Engineer: A lone tryptophan sits among leucines and arginines at a mostly helical site on ribonuclease VapC from Alphaproteobacteria, the target of this nanobody.

The target sequence is MIAIDTNIVVRLLTRDEAQWARAHALVRDNEVFVASTVVLEADWVLRSVHRYARQEIVRALEMFSRLPRVRFQEPERVAAALQMAGEGVDLADALHLAAADGCEALVTFDRRFARLAAGARPPVREP

The starting binder is EVQLVESGGGVVQPGGSLRLSCVASRITSSLLRAAWYRQTPGNQRDWLATIGVLGSTTYADSVKGRFTVSRDNAKNTVYLQMNSLRPEDTALYYCRDDFYDYWGQGTLVTVSS

Structure prediction before any mutation:
């Protein structure tokens, strides 16, 4: 099993043909591990650098997570975060909330996040 | 495992249109990069078009402007819209998962007057 970084993930999901072939060979030939920090960074890069829409990024990462030889760190937490992001929560916020499992609350200044995450566990509240 | 199913082939007159579909199994469900090919008897499969999971497309010169590849990721489905069909487009059309090199069974398109 090998770990892959954000650049490998981004190349697999985008059109750069030369870089894609090299990244593809790694995932074809190996069991690959994707850290939660890589998921977080890939979201930012695809959204901020490549200008993809939030829903497109979420679906692409969800489809990538289902590849037979791809293992996400804490896959149940990441799956829950991707589902929440598909419903309109920023993926970074959803990942933070999933990581806060077992905490009394997730505290944020982001009123929109608190409203969208109403009913979540742990509760999301303002200070 | 057999995970790709093409459909939408048939008989059409020259100048007509067809839309082919390729559905991937939800269990192994990632057409992260998908392609369409076609094959005539006695020849190798010819690449037609490729689509990435984020929607980027490339086309063979022979079909550019007439064929459009698209996808619906919620349905794990890739489409090939074929317009202005010619007798030379008569072939067995295949969907391919470029990531794992899986091929569908093909769907036959016949263009004849």
């Amino acid at each position: 099993m090998i770990a892959i970084d954000t650049n490998i993930v981004v190349r697999l999901l985008t059109r750069d043909e030369a870089q894609w072939a090299r990244a593809h060979a790694l995932v074809r030939d190996n069991e690959v591990f994707v850290a939660s920090t890589v998921v977080l960074e890939a979201d930012w890069v695809l959204r901020s650098v490549h200008r993809y829409a939030r829903q497109e990024i979420v679906r692409a990462l969800e489809m990538f997570s289902r590849l037979p030889r791809v293992r996400f760190q804490e896959p149940e937490r990441v799956a829950a975060a991707l589902q929440m992001a598909g419903e309109g929560v920023d993926l970074a916020d959803a990942l933070h909330l999933a990581a806060a499992d077992g905490c009394e609350a997730l505290v944020t200044f982001d009123r929109r996040f608190a409203r969208l995450a109403a009913g979540a566990r742990p509760p999301v509240r303002e200070p | 495992e057999v995970q790709l199913v093409e459909s939408g082939g048939g008989v059409v007159q020259p100048g007509g249109s067809l839309r082919l579909s390729c559905v991937a199994s939800r269990i192994t469900s990632s057409l992260l990069r998908a392609a369409w090919y076609r094959q005539t008897p006695g020849n190798q499969r010819d690449w037609l078009a490729t689509i990435g999971v984020l929607g980027s497309t490339t086309y063979a010169d022979s079909v550019k402007g007439r064929f459009t590849v698209s996808r619906d990721n919620a349905k794990n489905t890739v489409y090939l819209q074929m317009n202005s069909l010619r007798p030379e487009d008569t072939a067995l059309y295949y969907c391919r998962d470029d990531f794992y090199d899986y091929w569908g069974q093909g769907t036959l398109v016949t263009v004849s007057s």

Analyst: Every structure and binding effect here is computed, not measured. Numbering runs sequentially along each chain, without an antibody scheme.

Engineer: Do Y100I and D101Y, in the binder's CDR3, give better affinity than the starting sequence?

Analyst: No, predicted affinity is about equal. Position 100 loses its packing on target L67 and P68, while the new Y101 rests on target H24. Loss and gain may cancel. The start remains the parent sequence.

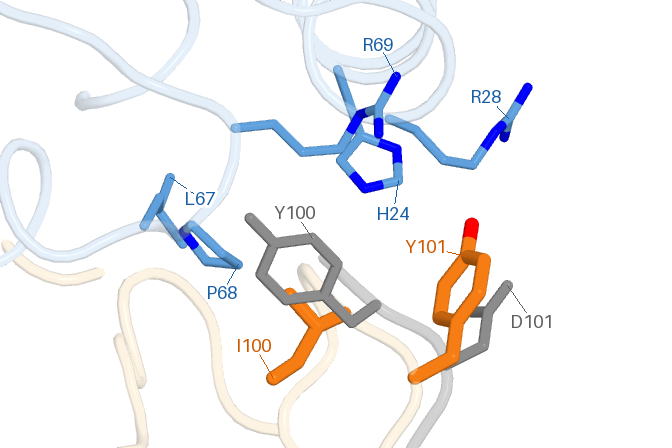
Y100I and D101Y near target H24, L67 and P68, with old side chains gray, new ones orange and target residues blue. Throughout, dashed lines are the polar contacts of just the one model drawn; the text goes by what most predictions agree on, which may be fewer bonds.

Engineer: After R33N in CDR1, does the binder attach better?

Analyst: Yes, it is predicted to. Asparagine gives up a salt bridge to target E17 but still touches target W20. The shorter, neutral side chain may let CDR2 settle, since binder S56 gains a hydrogen bond to the backbone of target T14. This variant becomes the parent sequence.

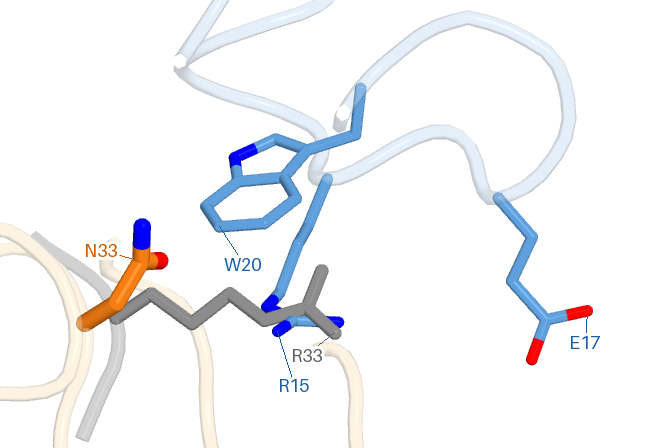
R33N beside target R15, E17 and W20.

Engineer: Would dropping the variant with S56M, D98N, F99H and Y100W mean missing a better binder?

Analyst: No, predicted binding falls sharply, and no reliable pose emerges. The edits disturb that T14 bond, binder D98's salt bridge to target R15, and CDR3's aromatic packing around target L67. None can be blamed individually.

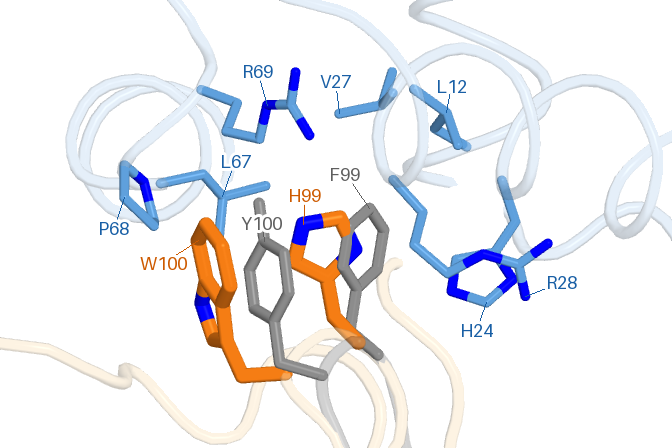
F99H and Y100W, laid onto the parent sequence's pose, near target H24, V27, L67 and P68.

Engineer: Do S29Y, L32I and L54F weaken or strengthen binding?

Analyst: Neither, in the model. In CDR1, Y29 reaches target L67 and P68, while I32 loses target F64. In CDR2, F54 trades target T14 for I57 within the same largely hydrophobic pocket. The parent sequence stays.

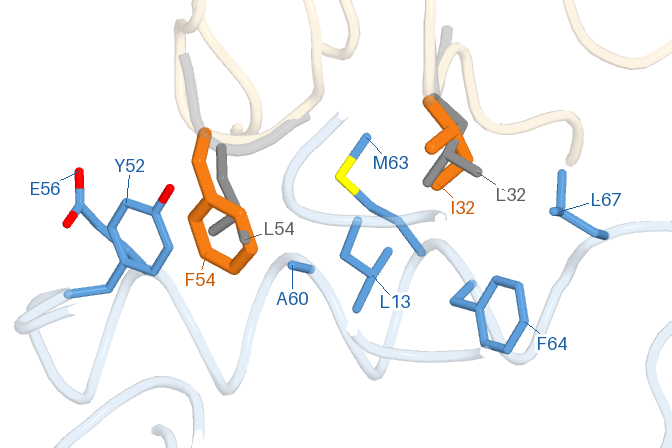
L54F and L32I among target L13, Y52, M63, F64 and L67.

Engineer: What is the impact of G52D in CDR2?

Analyst: Strongly negative, the prediction says. Aspartate presses on target R15, which glycine only grazes, but forms no salt bridge. The binder also loses N33's contact with target W20 and S56's bond to target T14. A carboxylate probably fits this tight spot poorly.

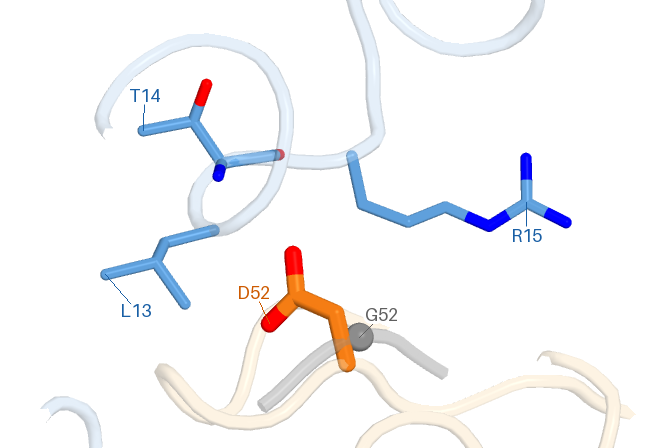
G52D beside target L13, T14 and R15.

Engineer: Do V53N, F99D and Y100L give better affinity?

Analyst: No, predicted affinity is far poorer. Position 53 loses target L13 and M63, position 99 loses target L12, V27 and L67, and L100 finds no stable partner. Polar side chains probably cover these greasy surfaces badly, though the edits are not separated.

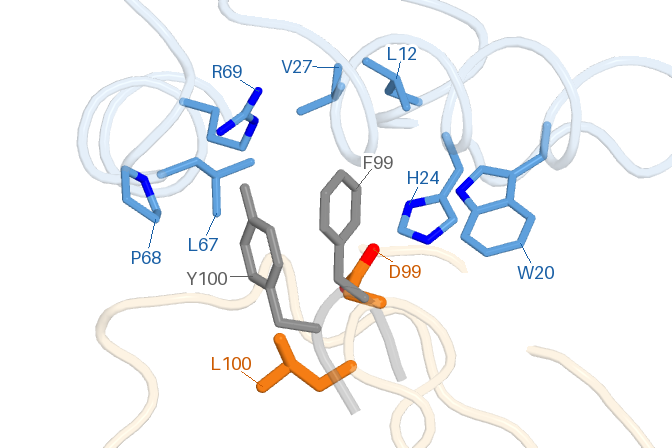
F99D and Y100L near target L12, H24, V27 and L67.

Engineer: With S30P, L32I and D98E, does it attach better?

Analyst: Yes, according to the model. Proline adds packing on target M63 and R66 and may stiffen CDR1. I32 holds target M63 and L67 but not F64, and E98 preserves the salt bridge to target R15. All three pass into the parent sequence.

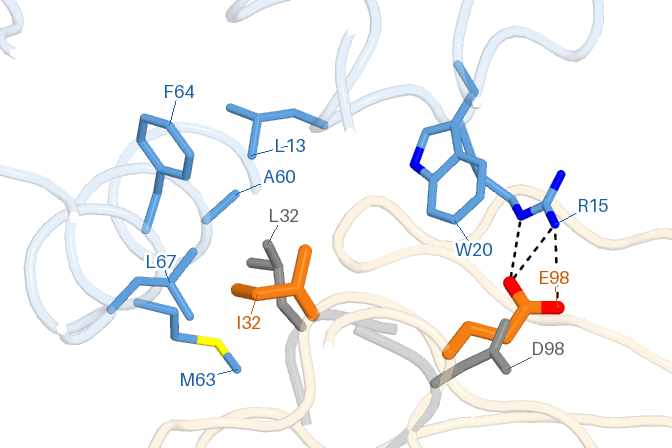
L32I and D98E near target R15, M63, F64 and L67.

Engineer: Would leaving out L54E mean missing a better binder?

Analyst: No, expected binding drops steeply, with no dependable pose. Leucine fills a pocket lined by target L13, T14, L46, Y52, E56 and A60. Glutamate would presumably bury a charge there, beside the like-charged E56.

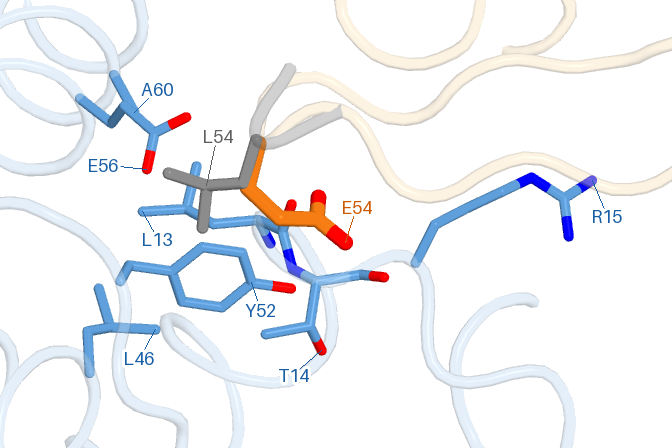
L54E, laid onto the parent sequence's pose, among target L13, L46, Y52 and E56.

Engineer: Do F99M and D101E weaken or strengthen binding?

Analyst: They strengthen predicted binding, and both join the parent sequence. Methionine keeps target L12, V27 and the backbone hydrogen bond to H24, though not L67. Glutamate, longer than the unengaged aspartate, packs on target H24 and forms a salt bridge with R28. Binder I32 also gains target F64, and N33 bonds to target L12's backbone.

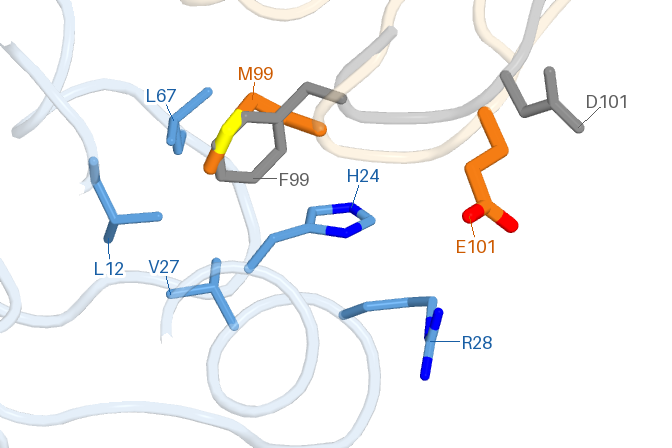
F99M and D101E near target L12, H24, V27 and R28.

Engineer: How would you describe the impact of I32K with N33G?

Analyst: Heavily negative in the prediction, which yields no trustworthy pose. Lysine would bring charge to the hydrophobic patch of target M63, F64 and L67, and glycine has no side chain to bond with target L12. Either could be responsible.

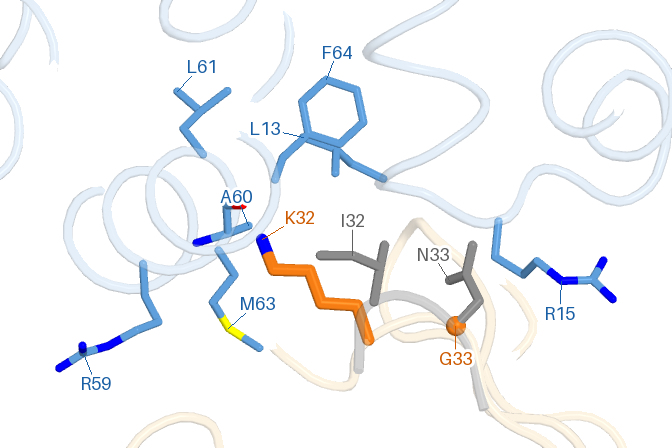
I32K and N33G, laid onto the parent sequence's pose, near target R15, M63 and F64.

Engineer: Do S29K and Y100F improve affinity?

Analyst: No, computed affinity is poorer. Lysine, like serine, only brushes target P68. Phenylalanine retains target L67, P68 and R69 but loses V27 and tyrosine's hydrogen bond to the R69 backbone. The missing hydroxyl is a plausible cause, though it isn't isolated.

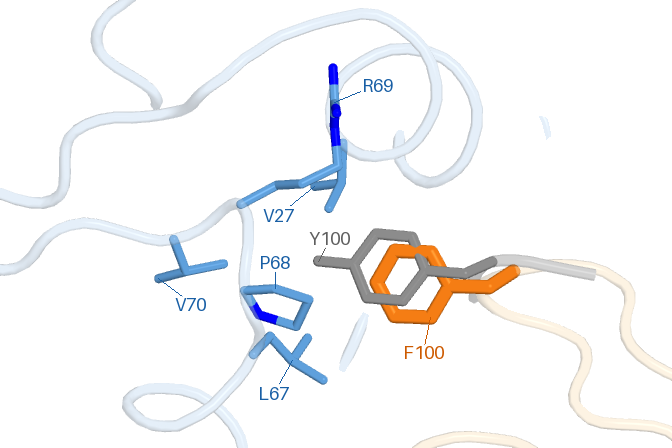
Y100F beside target V27, L67, P68 and R69.

Engineer: After I32Y and N33T, does it attach better?

Analyst: No, it is predicted to attach much less well. Tyrosine trades target M63 for L13, and threonine touches target W20 instead of bonding to L12. Binder E98 also loses its salt bridge to target R15, suggesting that the pair unsettles neighboring contacts.

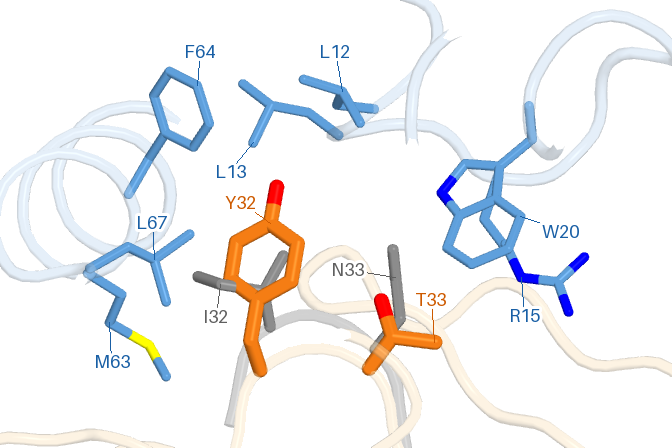
I32Y and N33T near target L12, L13, W20 and M63.

Engineer: Would skipping T58K in CDR2 mean missing a better binder?

Analyst: No, modelled binding is about the same, so the parent sequence stands. Lysine keeps threonine's contact with target E17 and adds a salt bridge. Water may compete for that charge pair, leaving little net gain.

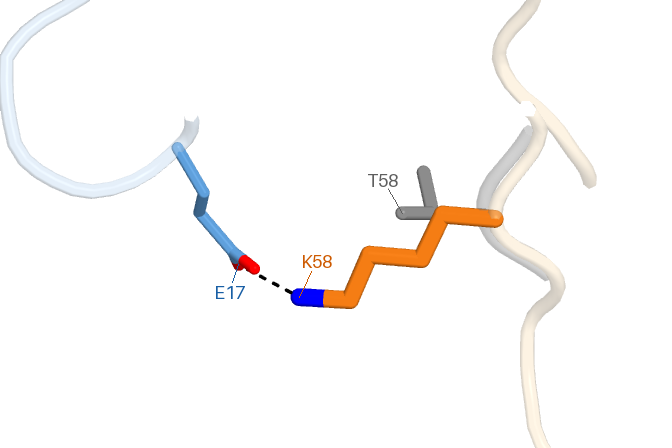
T58K beside target E17.

Engineer: Does L54Y weaken or strengthen binding?

Analyst: It greatly weakens predicted binding. Tyrosine trades target T14 for I57, and binder S56 loses its bond to T14. Phenylalanine touches the same pocket residues in an earlier, roughly neutral variant, so the hydroxyl may be the problem, although the backgrounds differ.

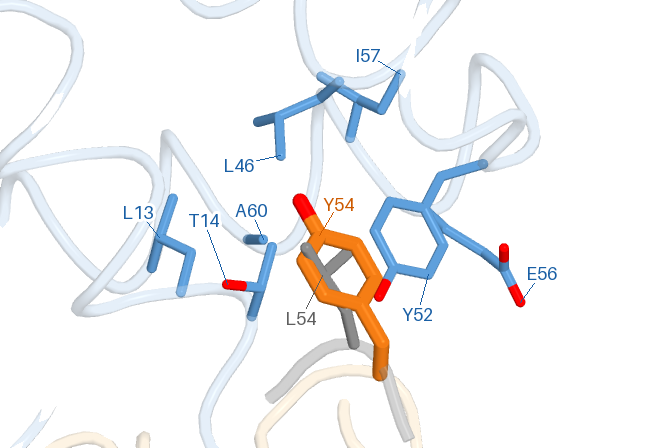
L54Y among target L13, T14, L46, Y52 and I57.

Engineer: What is the impact of S29I, L31F, I32L and Y100F?

Analyst: Strongly negative, by prediction. I29 touches target P68, F31 still only skims target M63, and L32 exchanges M63 for target L13. Binder N33 and position 100 lose their bonds to the target backbone, which may outweigh any added packing.

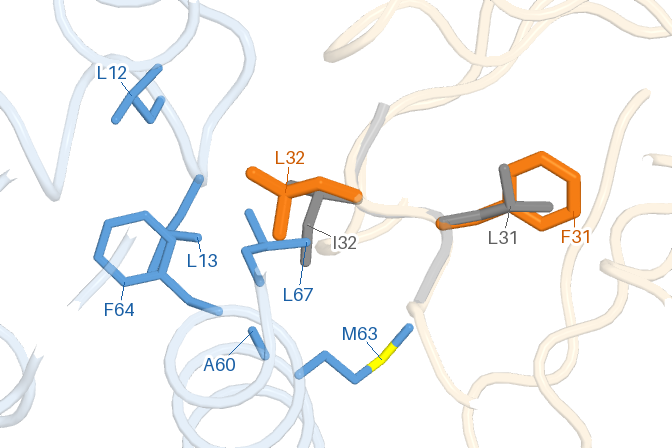
I32L and L31F near target L13, M63, F64 and L67.

Engineer: Do T28G, S29Y, G52S and S56N give better affinity?

Analyst: Yes, far better predicted affinity, and all four carry forward. Previously unengaged position 28 bonds through its backbone to target R66, and Y29 covers target L67 and P68, which serine merely grazes. Small, neutral S52 bonds to target L13's backbone and packs on T14 and R15. N56 keeps the T14 bond and adds one to target Y52. The credit cannot be divided among them.

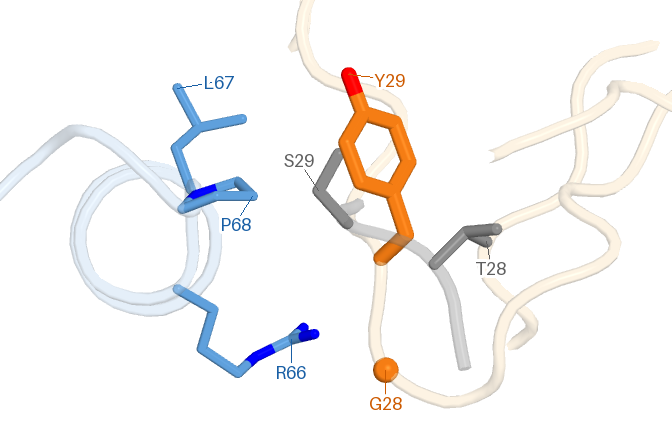
S29Y and T28G near target R66, L67 and P68.

Engineer: Which design is best overall?

Analyst: That last variant, with a confidently modelled interface and far better predicted binding than the start.

Its sequence is EVQLVESGGGVVQPGGSLRLSCVASRIGYPLINAAWYRQTPGNQRDWLATISVLGNTTYADSVKGRFTVSRDNAKNTVYLQMNSLRPEDTALYYCRDEMYEYWGQGTLVTVSS

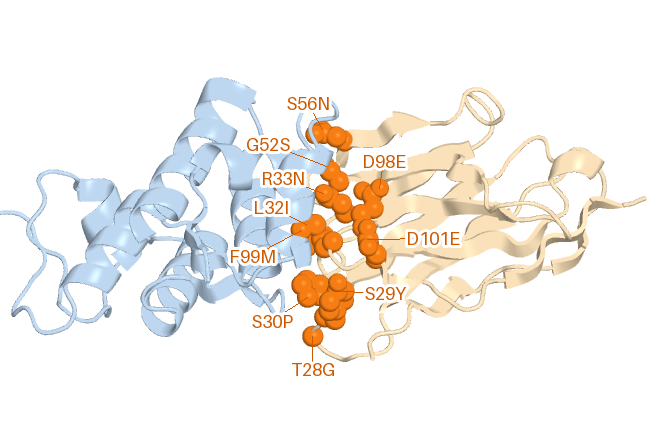
The final complex, with the target pale blue, the binder pale orange and side chains that differ from the start as orange spheres.

Engineer: What does this target want from a binder?

Analyst: The predictions favor a hydrophobic core: binder P30 and I32 on the target's M63 and L67 patch, V53 against target L13, L54 in the neighboring pocket, and M99 on target V27. Tyrosines at 29 and 100 cover target L67 and P68.

Around that core, they favor small polar side chains that bond to the target backbone, namely N33, S52 and N56, along with glycine at 28 and glutamates at 98 and 101 facing target R15 and R28.

They disfavor aspartate at 52 and glutamate or tyrosine at 54. Less certainly, since those edits come in groups, they argue against lysine or tyrosine at 32, polar residues at 53 and 99, and removing Y100's hydroxyl. An extra salt bridge alone, as at 58, need not improve predicted binding.